# A Nanobody at an Acidic Loop: Diamine N-Acetyltransferase

The most distinctive residue of this site is an aspartate in an acidic loop, which an arginine from the nanobody's third loop meets with opposite charge. The target is diamine N-acetyltransferase from Paenibacillus sp. J2TS4, an enzyme type that acetylates polyamines. The structures and binding outcomes below are all computational predictions; nothing was measured in the laboratory.

Target sequence: MFLQIQLLEIDKTNWFDVTQLQISEENGRKFIVPIVYSLAESKYETHLCPLAIYNKKELIGFTMYGHDPDDGNYWIYVFMIDKRAQGQGFGRAALTHLVEHICNRHQVHKVVLGHKPENEKAMRLYESVGFADTGQRINGEIIRQLVRSR

Starting nanobody: QVQLQESGGGLVQAGGSLRLSCTASGRTINSAVMGWFRQAPGKEREFVATVITAIDSTDYADSVKGRFTISRDNAKNTVYLQMNSLKPEDTAVYYCAASLRLHPPRLDGYDYWGQGTQVTVSS

Backbone model:
């Protein structure tokens, strides 16, 4: 069976389960704030689009992206796969799907994100999907972008 | 409105220490991110240190790692920058900044800025 990634809105039926997703202790807690803060922020920062990540009908992760009001680009602010779902190729598949979702939904060809230099796991993942280092550094983070030709 | 007031700047010899303070007024500091920035004459404002307040996650510019420490005192509504082993290259106006957004991807995404405090490090 191949992967069947879906990105779904967060609503009254799944928000609690989304907040229970487990971030890996070693890397996740240094680099990802608890999901409850992202959800709360999205209530008041309307450019933020939080999404639940599913494989088939199983909740496997969380992401938040948005049309950034400072630079006008679409950014991925949060991307995480539940600890129990890691190591199965879901990260690459879900991130690839998210890029397609953003580009198709908003009719754009560029997606931007940032990561700390010491977050080597995130760096490997972003590179594997095609996010290239832009040379920009913001608040100590490496800024990467993915540009799709169409 | 939040108003940020820096203090603790001054003249210090190379190798010395200073502690900068940034006190918020108008309401409790409930900012998602607090930060310190600096600007030397003729240069662009640069990042020095930040803290994500919900999880006390700190980050530092490479040029100050190991020498500077950002910290908070919630009871006093104050953020600190402890600067040790100061060098002439640290001479700048230091600004405190606060963001109501958890994810401010650019420098100008901070919502509140202090007036700045001068730090001068003599050789």
């Amino acid at each position: 069976m191949f992967l069947q990634i879906q990105l779904l809105e967060i609503d009254k039926t799944n928000w609690f389960d989304v907040t229970q997703l487990q971030i890996s202790e070693e890397n996740g807690r240094k680099f990802i704030v608890p999901i409850v803060y992202s959800l709360a922020e999205s209530k008041y920062e309307t450019h933020l689009c939080p999404l639940a990540i599913y494989n088939k009908k199983e909740l496997i992760g969380f992401t938040m992206y948005g049309h950034d009001p400072d630079d006008g680009n679409y950014w991925i602010y949060v991307f995480m796969i539940d600890k129990r779902a890691q190591g199965q190729g879901f990260g690459r598949a879900a991130l690839t799907h998210l890029v397609e979702h953003i580009c198709n939904r908003h009719q754009v060809h560029k997606v931007v994100l940032g990561h700390k230099p010491e977050n080597e796991k995130a760096m490997r993942l972003y590179e594997s999907v095609g996010f290239a280092d832009t040379g920009q550094r913001i608040n100590g983070e490496i800024i990467r972008q993915l540009v799709r030709s169409r | 409105q939040v108003q940020l007031q820096e203090s603790g700047g001054g003249l210090v010899q190379a190798g010395g220490s200073l502690r900068l303070s940034c006190t918020a007024s108008g309401r409790t500091i409930n900012s998602a991110v607090m930060g310190w920035f600096r600007q030397a004459p003729g240069k662009e404002r640069e990042f020095v240190a930040t803290v994500i307040t919900a999880i006390d996650s700190t980050d530092y510019a490479d040029s100050v790692k190991g020498r500077f420490t950002i910290s908070r005192d919630n009871a006093k509504n104050t953020v600190y920058l402890q600067m040790n082993s100061l060098k002439p290259e640290d001479t700048a106006v230091y600004y405190c900044a606060a963001s109501l957004r958890l994810h401010p991807p650019r420098l100008d995404g901070y919502d509140y800025w202090g007036q700045g405090t001068q730090v001068t490090v003599s050789s």

Residues are numbered sequentially along each chain. The aspartate is target Asp70. Around it lie Asp68, Asp71 and the aromatic Trp75 and Tyr77; a helix offers Tyr37 and Glu41, and nearby loops offer Val33, Lys116 and Asn139. The binder covers this surface mainly with CDR2 and CDR3. Each candidate was built on the running best, which was replaced only when a candidate was predicted to bind better.

## The CDR3 arginine facing Asp70

The first candidate carried R101Q. In the starting design, binder Arg101 packed against target Glu45 and formed a salt bridge with Asp70. It seems that R101Q, placed in the running best, was strongly unfavorable to predicted binding, so Arg101 stayed. The model gave no dependable placement for Gln101, so its new contacts cannot be read. A likely reason is charge: glutamine is polar but neutral and cannot replace the salt bridge.

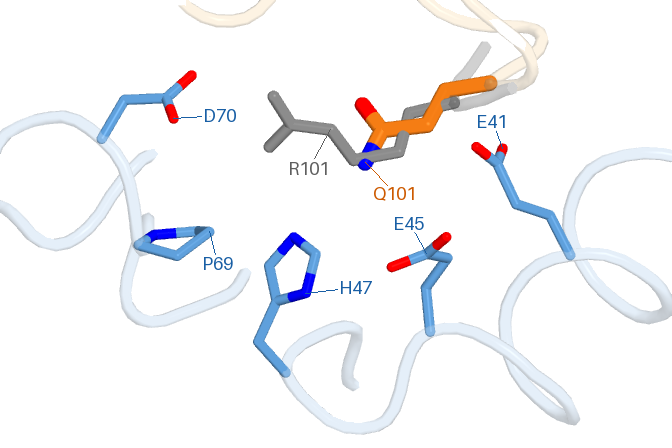
R101Q beside target Glu45 and Asp70, with the old side chain in gray, the new one in orange and the target's residues in blue. The close-ups each come from a single predicted structure, whose polar contacts are dashed; only those that persist from model to model count as bonds in the text.

## The nonpolar side of CDR2

The next edit was I52L. Binder Ile52 lay against target Val33. For I52L, the model expected binding to hold, and the running best was unchanged. Leu52 kept the Val33 contact, while Pro105 and Arg106 shifted some of their contacts among the acidic residues and Trp75. Leucine and isoleucine are similar in size and equally nonpolar, which probably explains the tie.

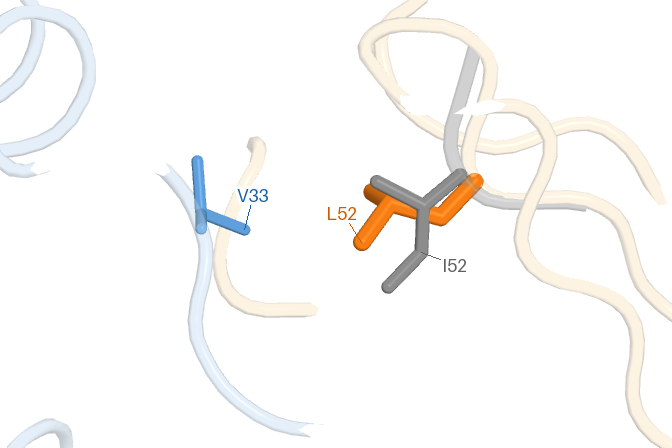
I52L at target Val33.

A54F followed. Binder Ala54 made a small contact with target Tyr37. Next to the running best, the A54F variant was predicted to bind the target equally well, and Ala54 was retained. Phe54 touched both Tyr37 and Val33, so the larger aromatic ring was accommodated, but the added contact brought no predicted gain.

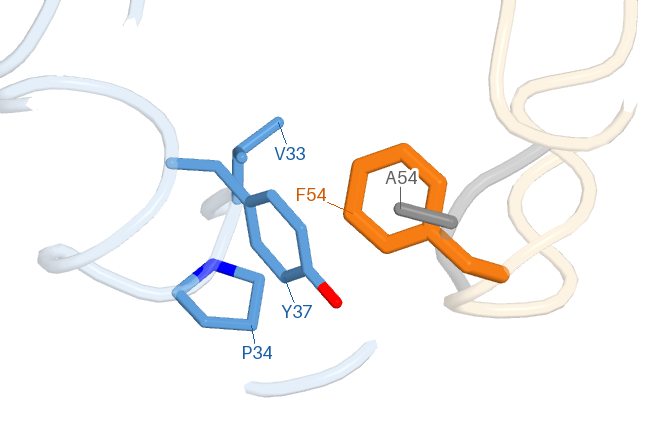
A54F near target Val33 and Tyr37.

## The CDR3 tip, from Trp75 to the helix

The next candidate tested P105V. Binder Pro105 packed against target Asp68 and Trp75. Engineered into the running best, P105V plainly tightened predicted binding and was carried forward. Val105 kept both contacts and added a backbone hydrogen bond to Asp70; elsewhere, binder Tyr110 gained a hydrogen bond to Asn139. The inference is that valine preserved the nonpolar contact while leaving the backbone freer to hydrogen-bond than proline does.

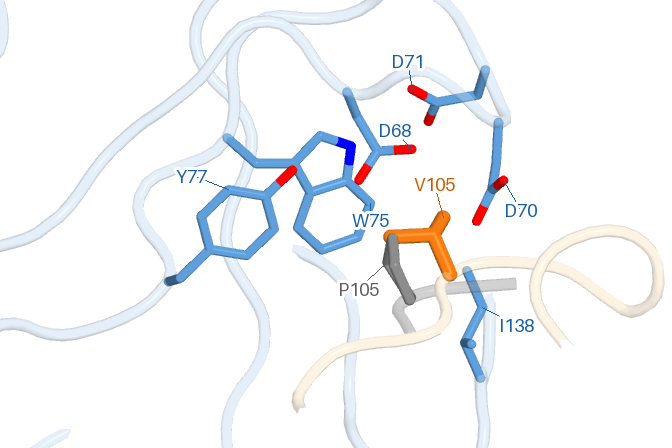
P105V between target Asp68, Asp70 and Trp75.

With Val105 in place, G109F was tried. Binder Gly109 had only marginal contact with target Asp70. Variant G109F, scored against the target, showed a plain predicted loss in affinity and was dropped. Phe109 packed against Asp70, but Val105 lost its backbone hydrogen bond to that same residue. A bulky nonpolar ring is probably a poor partner for a charged aspartate.

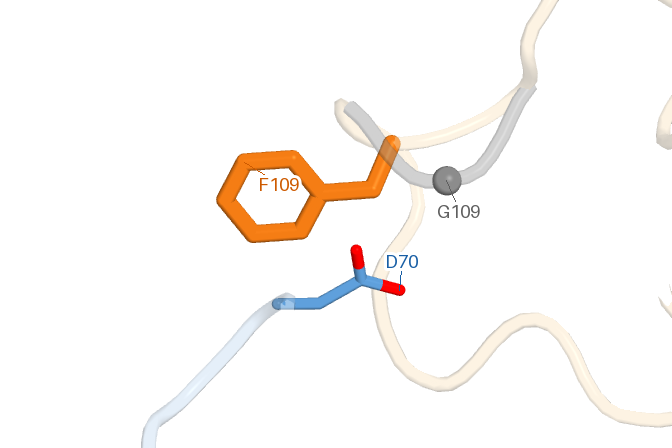
G109F at target Asp70.

L102K came next. Binder Leu102 packed against target Val33, Tyr37 and Glu41, and its backbone hydrogen-bonded to Glu41. Predicted binding of this binder to the target, given L102K, dropped sharply, and the edit was not kept. The model reached no reliable placement for Lys102, leaving its contacts unknown. Putting a charged side chain where a nonpolar one had met Val33 and Tyr37 is a plausible cause.

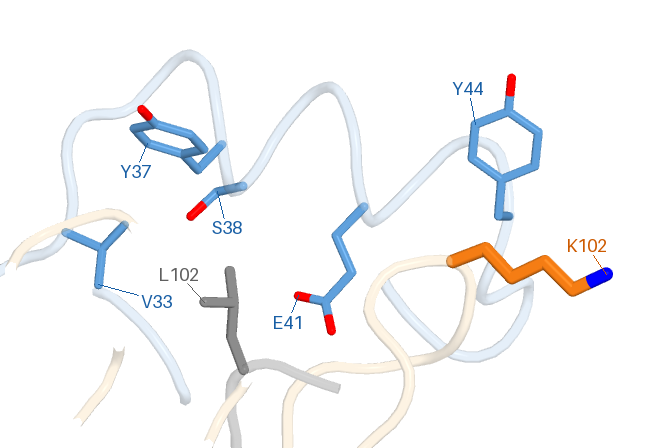
L102K laid onto the earlier design's pose, near target Val33, Tyr37 and Glu41.

The same position then received L102N, replacing the same leucine contacts. It seems that L102N, when placed in the running best, was plainly unfavorable to predicted binding; Leu102 remained. Asn102 kept the backbone hydrogen bond to Glu41 and added one from its side chain, but gave up the packing on Val33 and Tyr37. Binder Ile52 and Ile55 also lost contacts, with Val33 and Pro34. The new polar bond apparently did not repay the lost nonpolar contact.

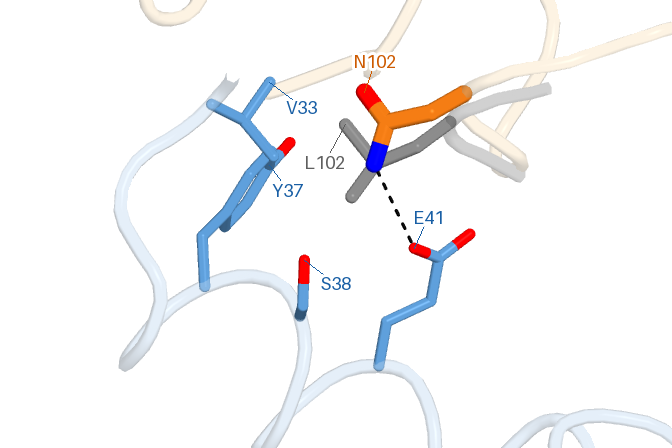
L102N near target Val33, Tyr37 and Glu41.

## The polar side of CDR2

S57D moved attention to target Lys116. Binder Ser57 hydrogen-bonded through its side chain to Lys116 and to the backbone of Lys30. For S57D, the model expected binding to hold, so Ser57 was kept. Asp57 formed salt bridges with Arg29 and Lys116, and binder Thr58 gained a backbone hydrogen bond to Arg29, while Leu102 lost its contact with Val33. The new charge pairs may simply have offset the contacts given up.

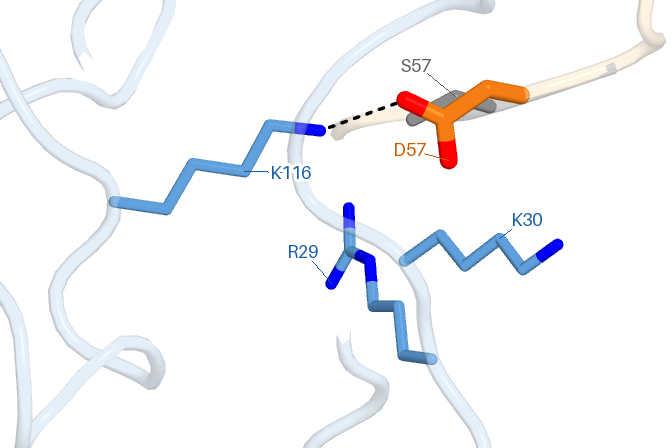
S57D among target Arg29, Lys30 and Lys116.

At the neighboring position, the edit was T58Q. Binder Thr58 had only a faint contact with target Lys116. Next to the running best, the T58Q variant was predicted to bind the target equally well, and the edit was set aside. Gln58 was just as peripheral, so a change there had little to act on.

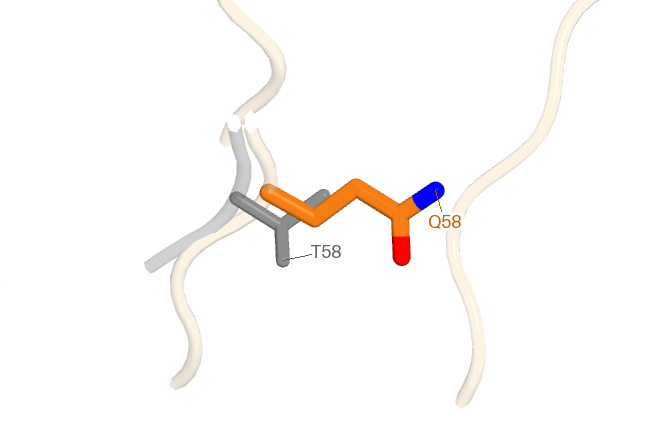
T58Q at the edge of the interface, with no target residue close enough to be drawn.

## The two CDR3 arginines

R101I returned to the arginine that packed against target Glu45 and formed a salt bridge with Asp70. Engineered into the running best, R101I greatly loosened predicted binding, and Arg101 was retained. Ile101 still packed against Glu45, but the salt bridge was gone. Since the Glu45 contact survived, the missing charge pair is the likelier cause, in keeping with the result for R101Q.

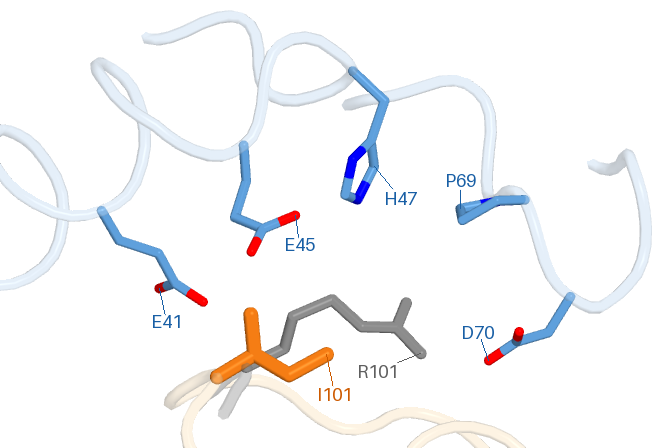
R101I beside target Glu45 and Asp70.

R106T tested the other arginine. In the running best, binder Arg106 packed against target Asp70 and Asp71. Variant R106T, scored against the target, showed no predicted change in affinity, and the running best stood. Thr106 kept only the Asp71 contact. Around it, binder Asp108 packed on Asp70, and a backbone hydrogen bond to Asp70 passed from Val105 to Gly109. These exchanges may have balanced one another.

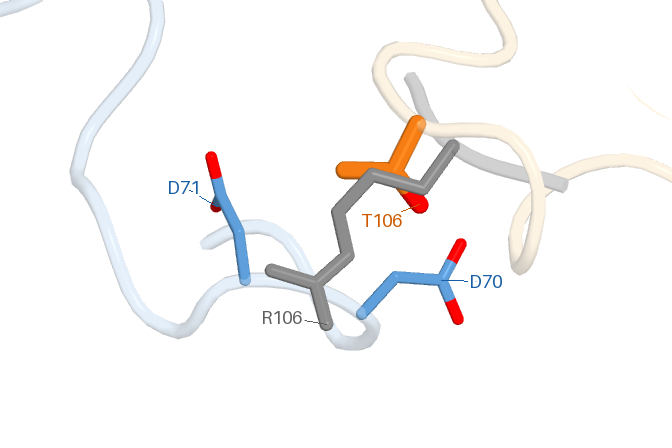
R106T near target Asp70 and Asp71.

R106G then removed the same side chain entirely. Predicted binding of this binder to the target, given R106G, plainly rose, and the edit was carried forward. Gly106 made no steady contact of its own, while Asp108 packed on Asp70 and Gly109 formed a backbone hydrogen bond to it. Because R106T brought those same two gains without improvement, the contacts do not fully explain the result.

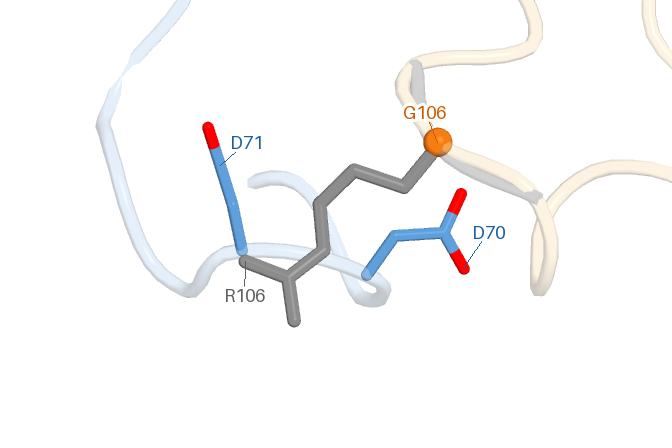
R106G near target Asp70 and Asp71.

## Ser57 and its charged neighbors

S57R reversed the charge tried earlier at this position. Binder Ser57 still hydrogen-bonded to target Lys116 and to the backbone of Lys30. It seems that S57R, when placed in the running best, was inconsequential for predicted binding, and it was not adopted. Arg57 formed a salt bridge with Glu141 and bonded to the backbone of Phe31, but it also sat close to Lys116, a like charge. Attraction and repulsion plausibly canceled.

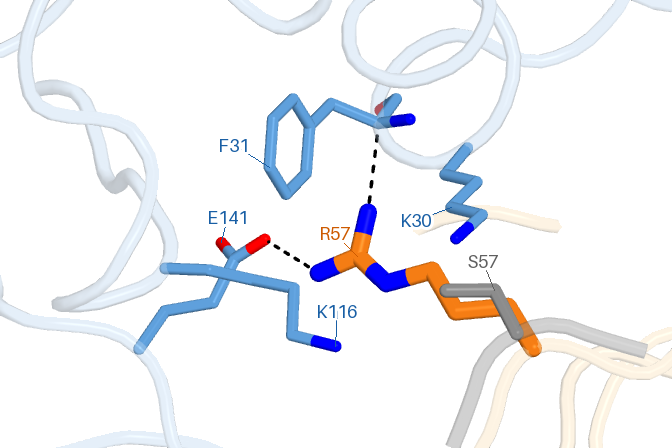
S57R among target Phe31, Lys116 and Glu141.

## The CDR3 core and its glycine

L102Y revisited the leucine that packed on target Val33, Tyr37 and Glu41. For L102Y, the model expected binding to hold, so leucine stayed. Tyr102 preserved all three packing contacts and the backbone hydrogen bond to Glu41. Its large aromatic side chain seems able to cover the same surface.

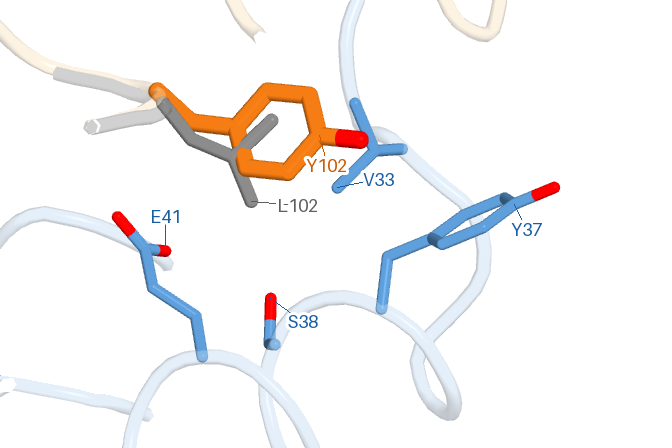
L102Y against target Val33, Tyr37 and Glu41.

V105Y enlarged the residue that now packed on target Asp68, Asp71 and Trp75. Next to the running best, the V105Y variant was predicted to bind the target much worse, and Val105 was kept. Tyr105 reached Trp75, Tyr77, Ile138 and Ile143 and hydrogen-bonded to Glu141. Yet Gly109 lost its backbone hydrogen bond to Asp70, and Tyr110 lost its bond to Asn139. The larger side chain probably disturbed its neighbors' contacts.

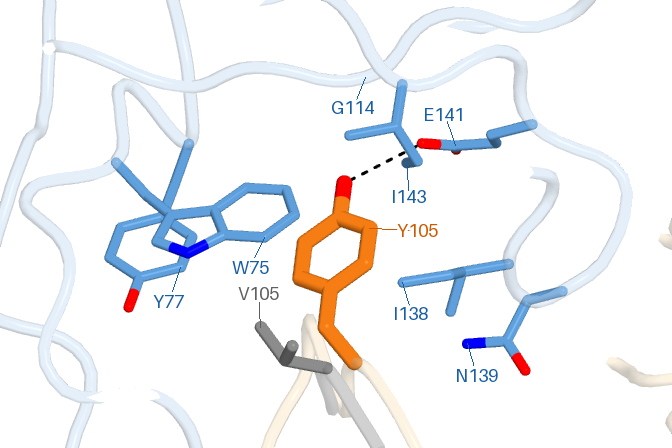
V105Y among target Trp75, Tyr77, Ile138 and Glu141.

G109R placed a positive charge where binder Gly109 made a backbone hydrogen bond to target Asp70. Engineered into the running best, G109R greatly loosened predicted binding, and it was discarded. Arg109 formed salt bridges with Asp68 and Asp70, but the backbone bond disappeared, as did Arg101's packing on Glu45. Opposite charge alone was evidently not enough; the bulk of the side chain may have been the problem.

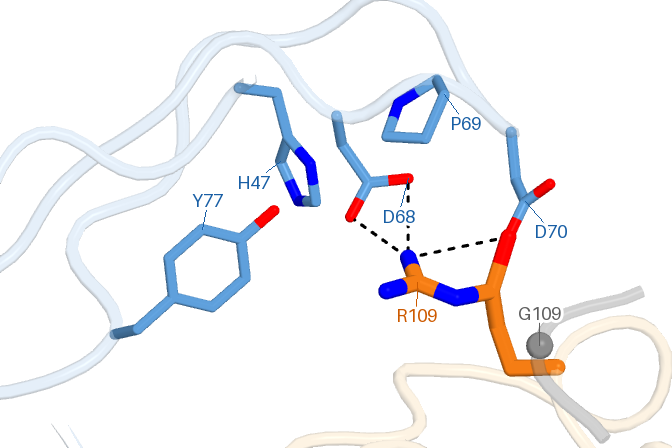
G109R beside target Asp68 and Asp70.

L102I made a smaller change to the leucine at target Val33, Tyr37 and Glu41. Variant L102I, scored against the target, showed no predicted change in affinity, so the running best was left alone. Ile102 retained every listed contact, as might be expected from a nonpolar side chain of the same size.

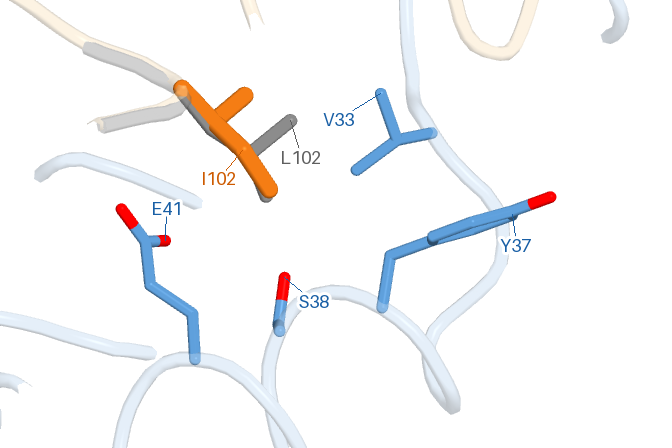
L102I against target Val33, Tyr37 and Glu41.

V105G stripped away the side chain that packed on target Asp68, Asp71 and Trp75. Predicted binding of this binder to the target, given V105G, dropped sharply, and Val105 was kept. Gly105 made only faint contacts, and the hydrogen bonds of Pro104 and Tyr110 to Asn139 were lost. The missing nonpolar bulk is a likely contributor.

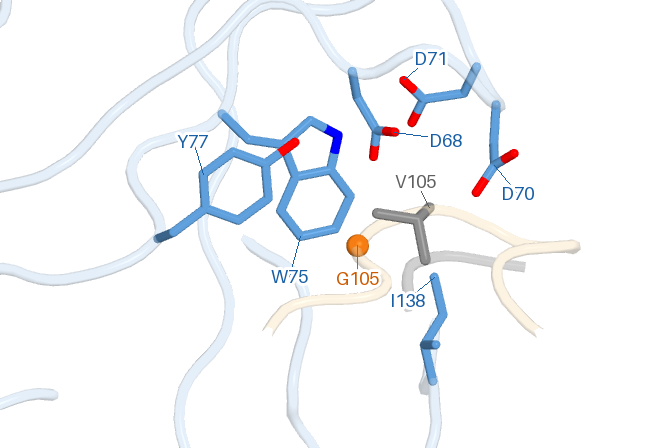
V105G near target Asp68, Asp71 and Trp75.

## The final complex

The overall best design combined P105V and R106G. It was predicted to bind far better than the start, with moderate confidence in the modelled interface.

Final nanobody: QVQLQESGGGLVQAGGSLRLSCTASGRTINSAVMGWFRQAPGKEREFVATVITAIDSTDYADSVKGRFTISRDNAKNTVYLQMNSLKPEDTAVYYCAASLRLHPVGLDGYDYWGQGTQVTVSS

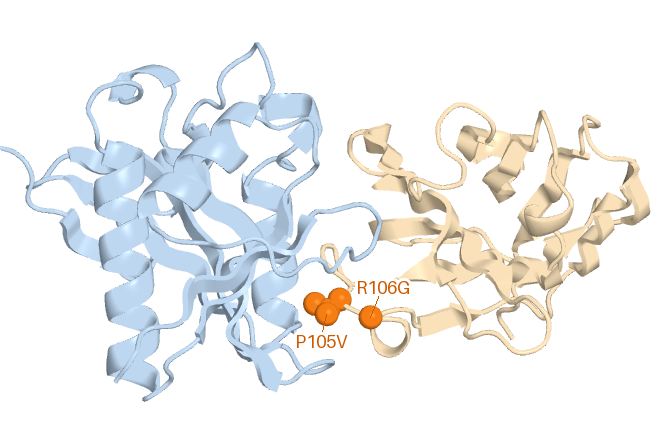
The whole complex, with the target in pale blue, the binder in pale orange and the side chains changed by P105V and R106G as orange spheres.

## What this target wants from a binder

The predictions favor a positive charge at binder position 101, opposite target Asp70; neither a neutral polar nor a nonpolar replacement sufficed. At 102 they favor a sizeable nonpolar or aromatic side chain against Val33 and Tyr37: leucine, isoleucine and tyrosine were equivalent, while asparagine and lysine lost ground.

Position 105, beside Trp75, favored valine over proline, tyrosine and glycine, suggesting moderate nonpolar bulk. At 106, glycine was preferred to arginine and threonine, though the reason remains uncertain. Glycine also suited 109, where both phenylalanine and arginine were unfavorable, even though arginine gained salt bridges.

CDR2 was more tolerant: the edits tried at 52, 54, 57 and 58 changed little. The predictions therefore advise against giving up the Arg101 charge, placing polar or charged groups at 102, or crowding 105 and 109 merely to gain contacts.